The starting design is a 66-residue minibinder whose two helices lie against a mostly helical patch of an ArsR family transcriptional regulator from Prevotellaceae.

Target: MEDKDFNRIKVVLVEHKGLDDKKCEALLLDSLKDHGSLTKPEIVRLLWDVLPDQLDDKQKEYKINNLLRKLRKEGKISNTTIAGNKSTWALVNG

Starting binder: SRAMLRAMLAQSKKDRARSEAILAEQKRRQKEAGGDNDEAERLWAEAMPVFVEAKIFIKAVEEILQ

Computed backbone of the complex, before any changes:
Amino acid sequence: MEDKDFNRIKVVLVEHKGLDDKKCEALLLDSLKDHGSLTKPEIVRLLWDVLPDQLDDKQKEYKINNLLRKLRKEGKISNTTIAGNKSTWALVNG
Amino acid sequence: SRAMLRAMLAQSKKDRARSEAILAEQKRRQKEAGGDNDEAERLWAEAMPVFVEAKIFIKAVEEILQ
Repeated sequence: MEDKDFNRIKVVLVEHKGLDDKKCEALLLDSLKDHGSLTKPEIVRLLWDVLPDQLDDKQKEYKINNLLRKLRKEGKISNTTIAGNKSTWALVNG
Repeated sequence: SRAMLRAMLAQSKKDRARSEAILAEQKRRQKEAGGDNDEAERLWAEAMPVFVEAKIFIKAVEEILQ
């Protein structure tokens, strides 16, 4: 296989793979730190474009929900219901 | 070589098919549970990276081979 073909494949993989899970977590946690709290739609808007293009909409939603559940189970974030049945997500202890 | 690229393509198509089957099972288990499901999460973690990488490789190699 020519080195040119390998390099082309590597570039496409990097460009389309999206952020790995640790970087997605860091992006969410940094945004929560900067804004205090985010609603679910705001988290979806934050993360949607950094997820792999190969996932359909429902798979992207599932990935975001898993990330939130993981961070909540780890004690890093929590959600609170606000008036009007809206909920927000925020860092545990700021 | 073109022969190596065709071998990579064939393998990536197998990986895509296998990962798609696992993701279909993950979706079915999630739907049956109506929410959180540890087995569905395990299947997702197993299959999602393989699925994404296979689709990227297939597209890239097909464009090279035309």

The binder's second helix makes most of the contacts, notably through Trp44, Val52, Ile56 and Ile64. Its first helix touches target Met1 and Tyr62, while its Asp36 and Glu41 form salt bridges with target Arg69. All structures and binding effects here are model predictions, and experiments might show otherwise.

Does Ile56Leu/Ile64Val make this a better binder? No, it is predicted to be far worse. Ile56 nestles among target Val12, Leu13, His16, Lys17 and Gln54, and Ile64 meets target Asp5, Arg8 and Ile9. The candidate has no reliable pose, suggesting that shape matters at one or both sites.

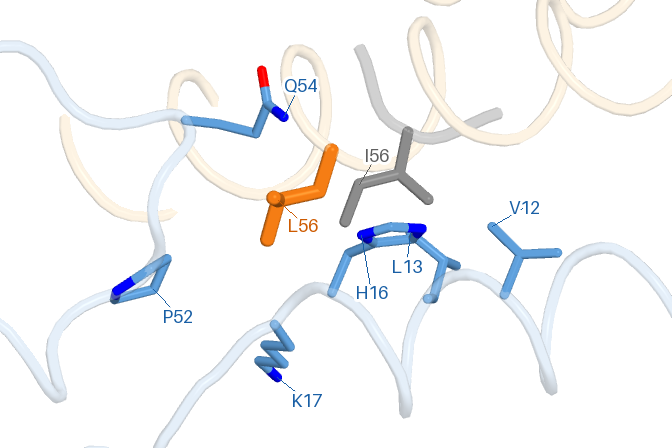
Ile56Leu, old side chain gray and new orange, with target residues including Val12, Leu13 and His16 in blue. Throughout, dashed lines are the polar contacts of just the one model drawn; the discussion ignores those that don't recur across predictions.

How does binding fare with Met4Glu/Ile64Ala? It is severely impaired in the model, and the pose is uncertain. Glutamate puts a charge where Met4 touched target Met1, and alanine removes most of the Ile64 side chain. Either could cost hydrophobic contact.

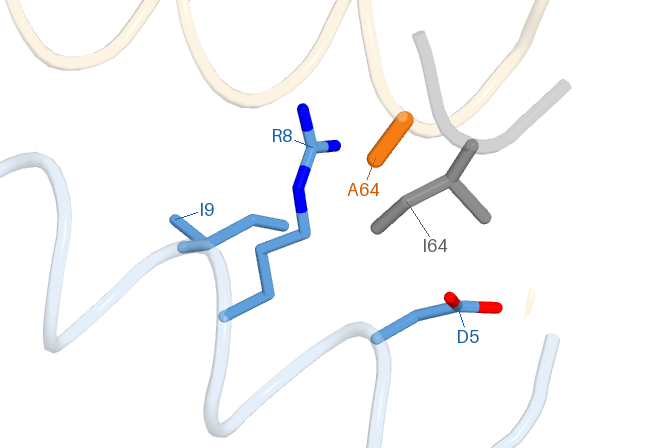
Ile64Ala beside target Asp5, Arg8 and Ile9.

Would Ala40Trp/Glu41Asp strengthen the grip? No, the predicted grip is far weaker, with no dependable placement. Ala40 only grazes target Tyr62, and tryptophan may not fit there. Aspartate shortens the side chain that paired with target Arg69 but keeps its charge.

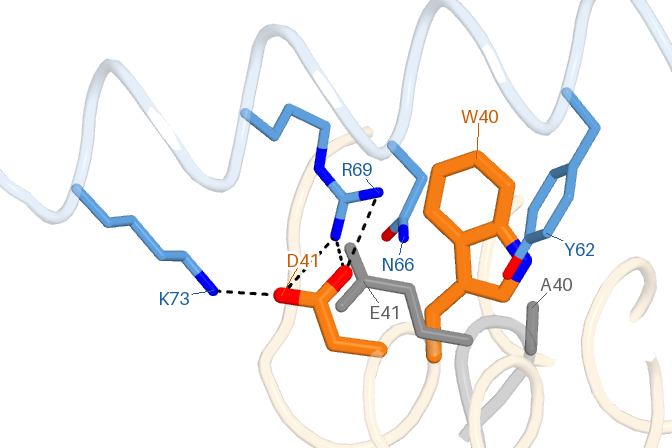
Ala40Trp/Glu41Asp near target Tyr62, Asn66, Arg69 and Lys73.

Is Trp44Phe/Phe57Leu deleterious to binding? Yes, strongly so in the prediction, which leaves the pose unresolved. Trp44 spreads across target Leu55, Gln59, Tyr62 and Lys63, a surface that phenylalanine may be too small to cover. Phe57, which touches target Ile9, shrinks too.

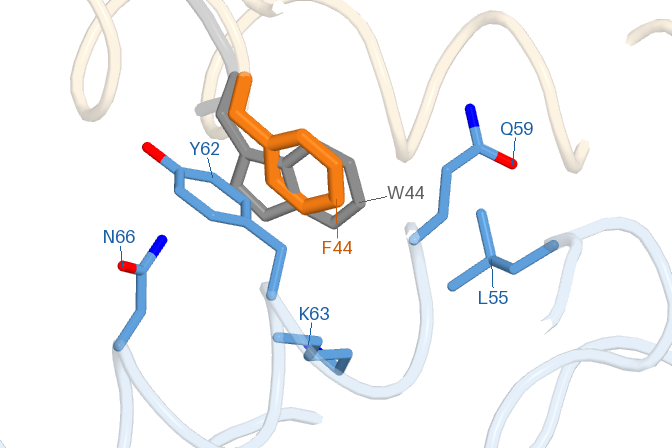
Trp44Phe overlaid on the earlier pose, with target Leu55, Gln59, Tyr62 and Lys63.

Does Leu23Met/Ala45Asn make a better binder? Yes, a far better one by prediction, and it becomes the running best. Ala45 had no steady partner, whereas asparagine hydrogen-bonds to target Lys63. Met23 brushes target Leu55 as well as Gln59, and binder Asp36 gains a salt bridge to target Lys73. The new polar contacts plausibly help, though neither substitution is tested alone.

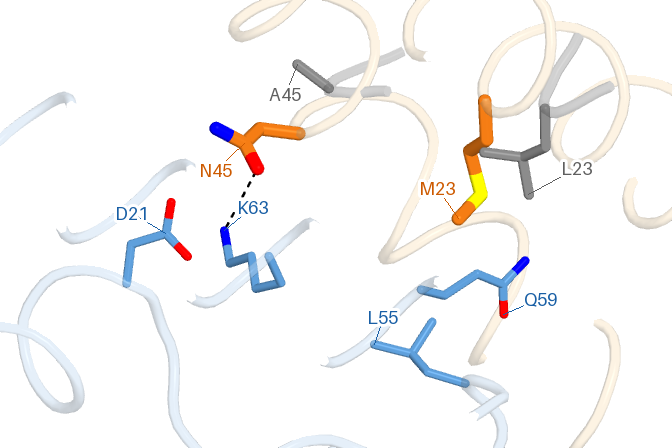
Leu23Met/Ala45Asn with target Asp21, Leu55, Gln59 and Lys63.

What does Asn37Gln/Ile56Tyr do to binding? Predicted binding falls sharply, and no clear pose emerges. Asn37, in the binder's loop, hardly reaches target Arg69, so the likelier cause is a bulky ring where Ile56 fitted against target Val12, Leu13 and His16.

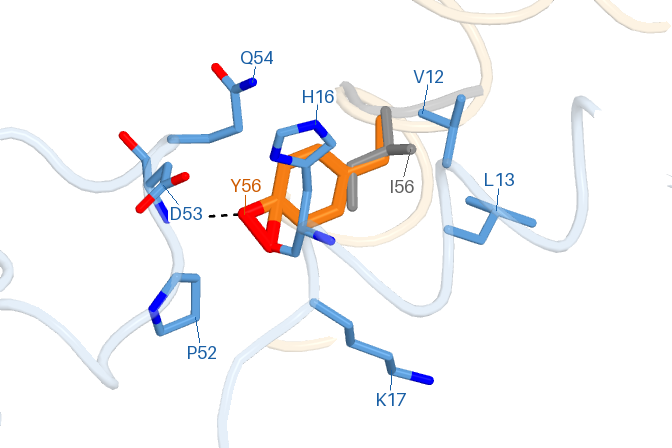
Ile56Tyr among target Val12, Leu13, His16 and Gln54.

Would Gln26Leu/Glu53Leu tighten the hold? No, the modelled hold is much weaker and its geometry uncertain. Gln26 only skims target Tyr62, but Glu53 rests on target Leu13 and forms a salt bridge with Lys17, which leucine cannot do.

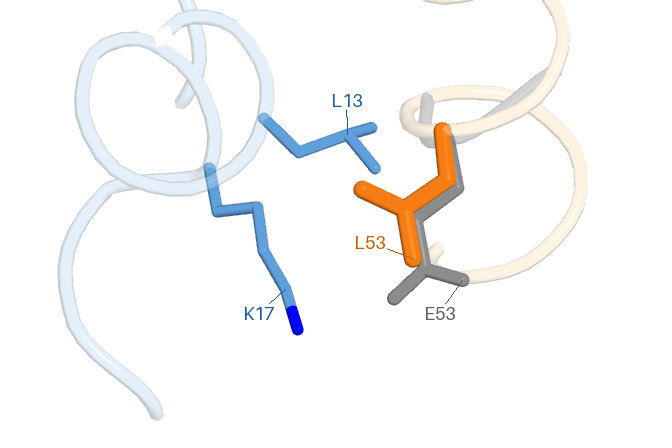
Glu53Leu overlaid on the earlier pose, with target Leu13 and Lys17.

Is Val52Trp/Glu63Ser harmful to binding? Yes, the computed loss is large, with no trustworthy pose. Val52 sits against the target loop at Pro52, Gln54 and Leu55, where tryptophan probably lacks room. Glu63 has only marginal contact with target Arg8.

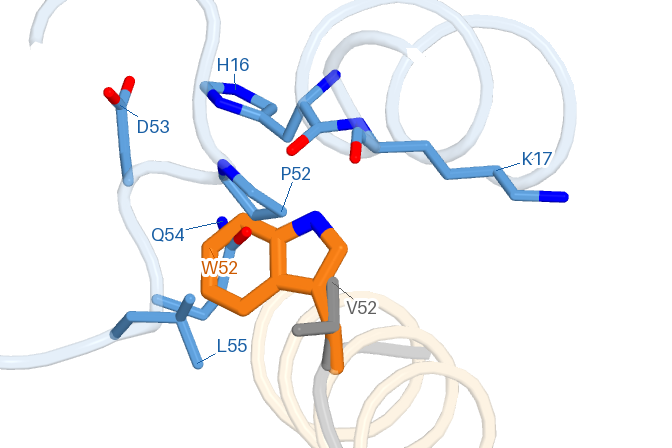
Val52Trp overlaid on the earlier pose, near target Pro52, Gln54 and Leu55.

Does Gln26Tyr/Asp36Gln improve the binder? No, it is predicted to be far worse and cannot be placed reliably. Neutral glutamine cannot keep the salt bridges from Asp36 to target Arg69 and Lys73, and the new tyrosine might crowd target Tyr62.

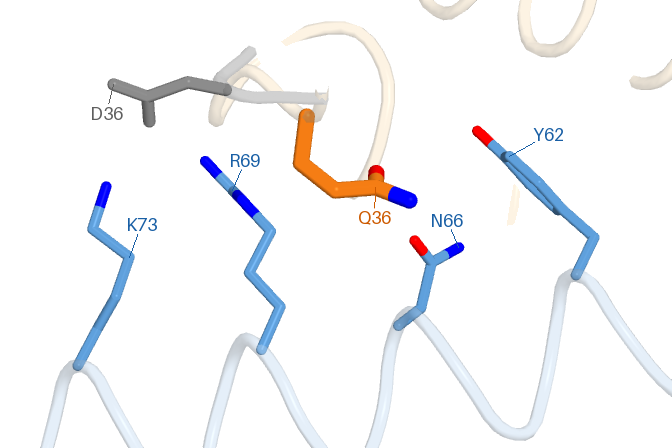
Asp36Gln overlaid on the earlier pose, near target Arg69 and Lys73.

How does binding respond to Met48Phe/Ile56Leu? It is badly impaired in the model, leaving no settled pose. A rigid ring replaces flexible Met48 against target Leu55. Ile56Leu again accompanies a loss, hinting that isoleucine's branching matters, though the substitution is not isolated.

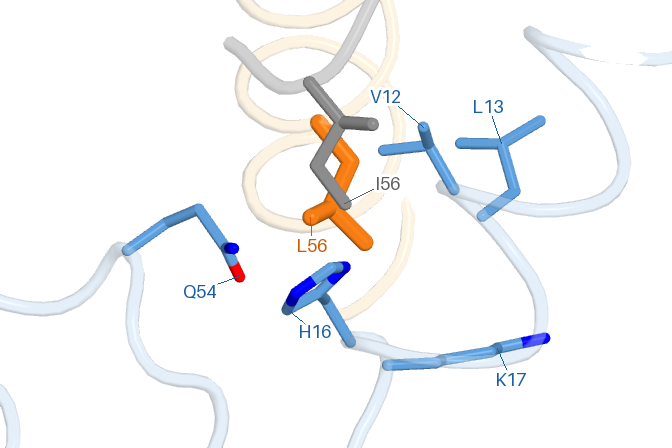
Ile56Leu beside target Val12, Leu13, His16, Lys17 and Gln54.

Would Asn45Lys/Lys55Thr strengthen the grip? No, the expected grip is far weaker, and the pose doubtful. Asn45 hydrogen-bonded to target Lys63, while binder Lys55 lay along target Gln54 and bonded to its backbone. Threonine may be too short for that role.

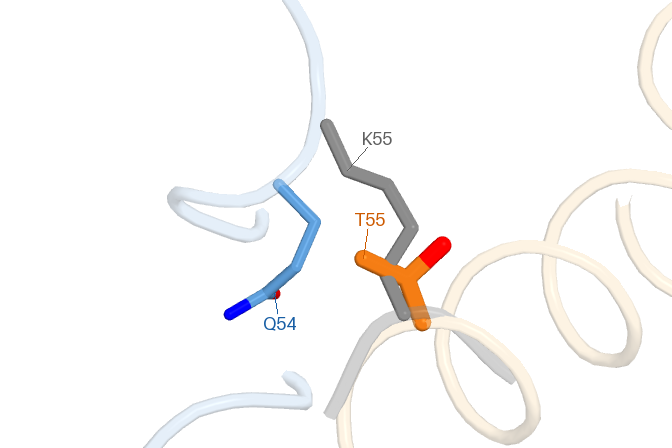
Lys55Thr overlaid on the earlier pose, with target Gln54.

Is Asn45Glu/Lys55Gln deleterious? No, it is predicted to be about neutral, and the running best stands. Glu45 forms a salt bridge with target Lys63 and a hydrogen bond with Asn66, but approaches the target's negative Asp21. Gln55 still touches target Gln54 without the backbone bond. Gains and losses may cancel.

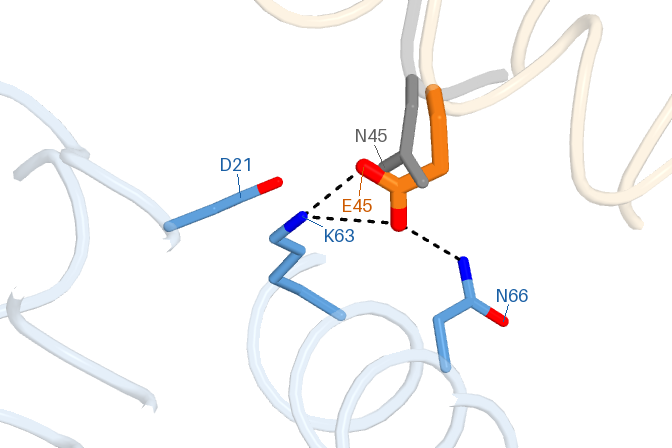
Asn45Glu with target Asp21, Lys63 and Asn66.

Does Arg2Ser/Glu41Asp make a better binder? Yes, the model says it does, and both substitutions carry forward. Binder position 2 has no steady contact before or after. Asp41 keeps the salt bridge to target Arg69 and adds a hydrogen bond to Tyr62 and a backbone hydrogen bond with Asn66. That probably explains the gain, and points to tryptophan as the trouble in Ala40Trp/Glu41Asp.

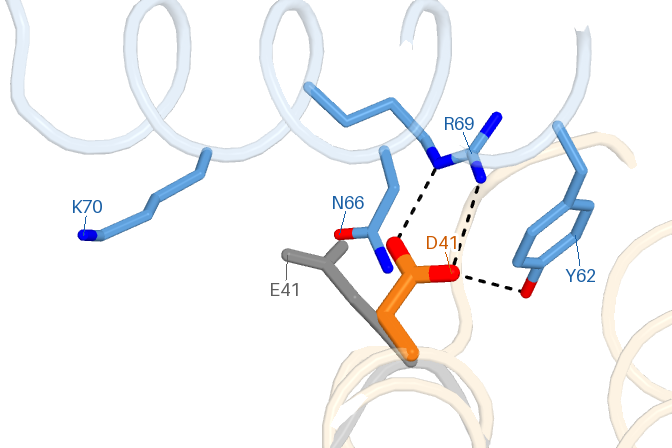
Glu41Asp with target Tyr62, Asn66, Arg69 and Lys70.

What is the binding outcome of Leu5Gly/Asn45Leu? Predicted binding is greatly impaired, with no convincing pose. Leucine cannot make Asn45's hydrogen bonds to target Lys63 and Asn66. Glycine removes the side chain touching target Met1 and may loosen the binder's first helix.

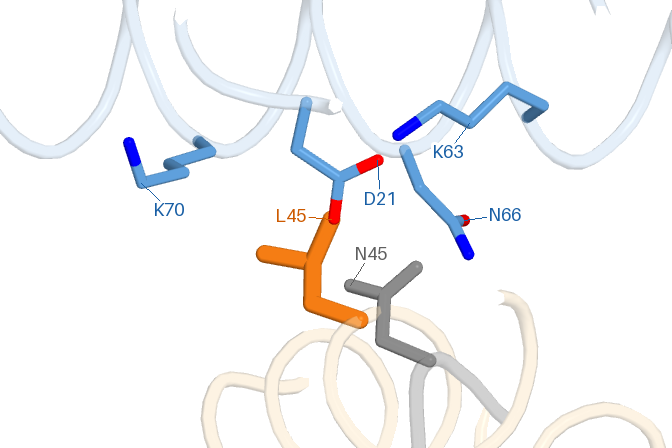
Asn45Leu near target Asp21, Lys63 and Asn66.

Would Lys27Asp/Asn45Lys tighten the hold? No, computed binding stays roughly where it was, and neither substitution is kept. Asp27 still touches target Tyr62, while Lys45 trades asparagine's hydrogen bonds for a salt bridge to target Asp21. Lysine seems tolerable here, which casts suspicion on threonine in Asn45Lys/Lys55Thr.

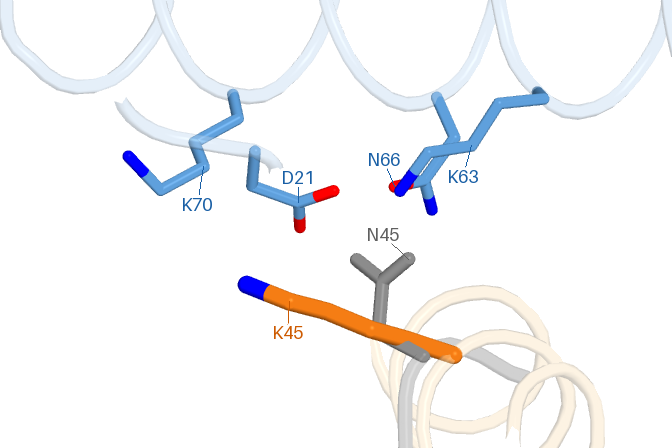
Asn45Lys near target Asp21, Lys63 and Asn66.

Is Asp41Tyr/Met48Ile deleterious to binding? Yes, it is predicted to be. Tyr41 finds hydrogen bonds to target Asp21 and Lys63 but gives up those to Tyr62 and Asn66, along with the Arg69 salt bridge, apparently a poor trade. Ile48 keeps contact with target Leu55.

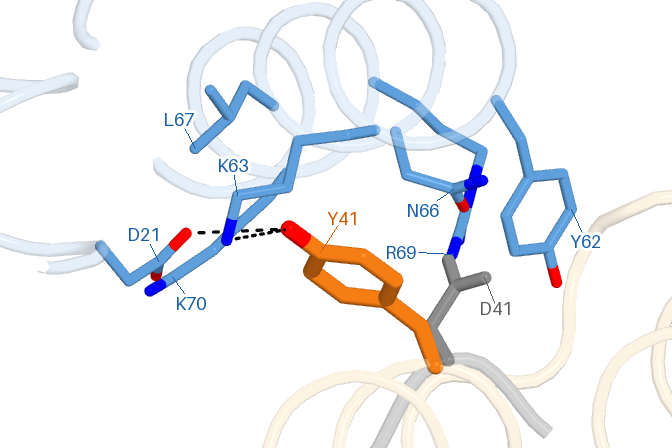
Asp41Tyr among target Asp21, Tyr62, Lys63, Asn66 and Arg69.

Does Ala40Phe/Met48Ile improve the binder? No, it is modelled as far worse. Despite its size, Phe40 still only grazes target Tyr62, and binder position 48 shifts from target Leu55 to Lys63. Binder Lys27 leaves target Tyr62 and nears the like-charged Lys58, suggesting that the pair disturbs the surrounding fit.

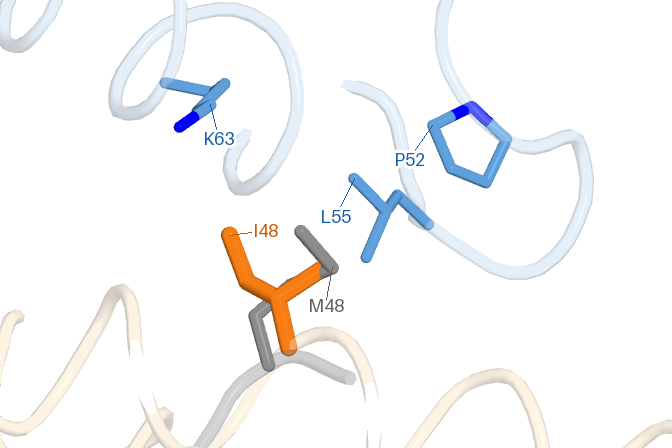
Met48Ile with target Pro52, Leu55 and Lys63.

How does binding fare with Lys27Met/Phe57Leu? Predicted binding improves, making this candidate the running best. Lys27 touched target Tyr62, whereas Met27 lies across Lys58, Gln59 and Tyr62, plausibly helped by being uncharged. Leu57 keeps target Leu13 but leaves Ile9, which binder Met8 now reaches. Leucine's acceptability here suggests that Trp44Phe drove the loss in Trp44Phe/Phe57Leu.

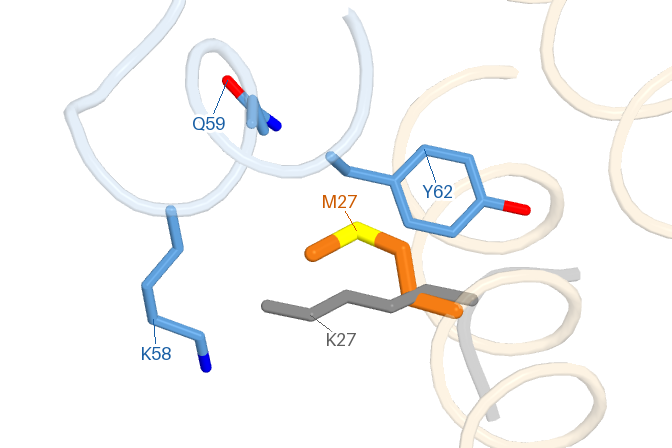
Lys27Met with target Lys58, Gln59 and Tyr62.

The best design overall carries Arg2Ser/Leu23Met/Lys27Met/Glu41Asp/Ala45Asn/Phe57Leu and is predicted to bind far better than the start.

Final binder: SSAMLRAMLAQSKKDRARSEAIMAEQMRRQKEAGGDNDEADRLWNEAMPVFVEAKILIKAVEEILQ

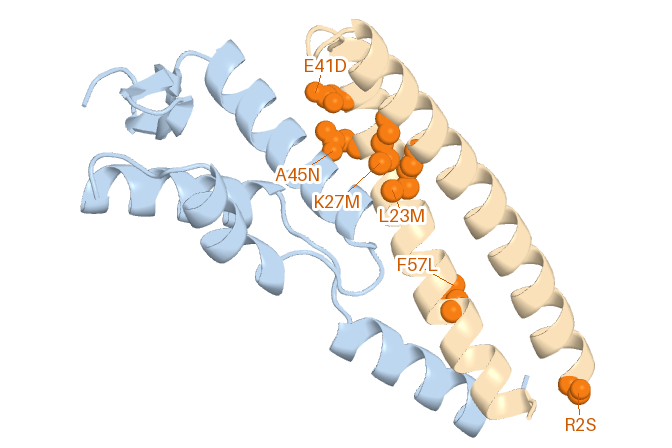
The final complex, target pale blue and binder pale orange, with side chains that differ from the start as orange spheres.

For this target, the predictions favor a closely fitted hydrophobic face on the binder's second helix: broad Trp44, flexible Met48, compact Val52, and isoleucines at 56 and 64. On the first helix, they favor Met4, Leu5 and Met8 around target Met1, and Met27 against target Lys58, Gln59 and Tyr62.

They also favor acidic side chains facing target Arg69 and Lys73, especially aspartates at binder positions 36 and 41. Binder position 45 suits a polar residue, with asparagine retained and glutamate or lysine tolerated, while position 55 seems to need the reach of lysine or glutamine.

Because substitutions come in pairs, each preference is an inference. With that caveat, the predictions argue against aromatic bulk at binder positions 40, 48, 52 and 56, against shrinking Trp44 or Ile64, and against removing the charge from Asp36, Asp41 or Glu53.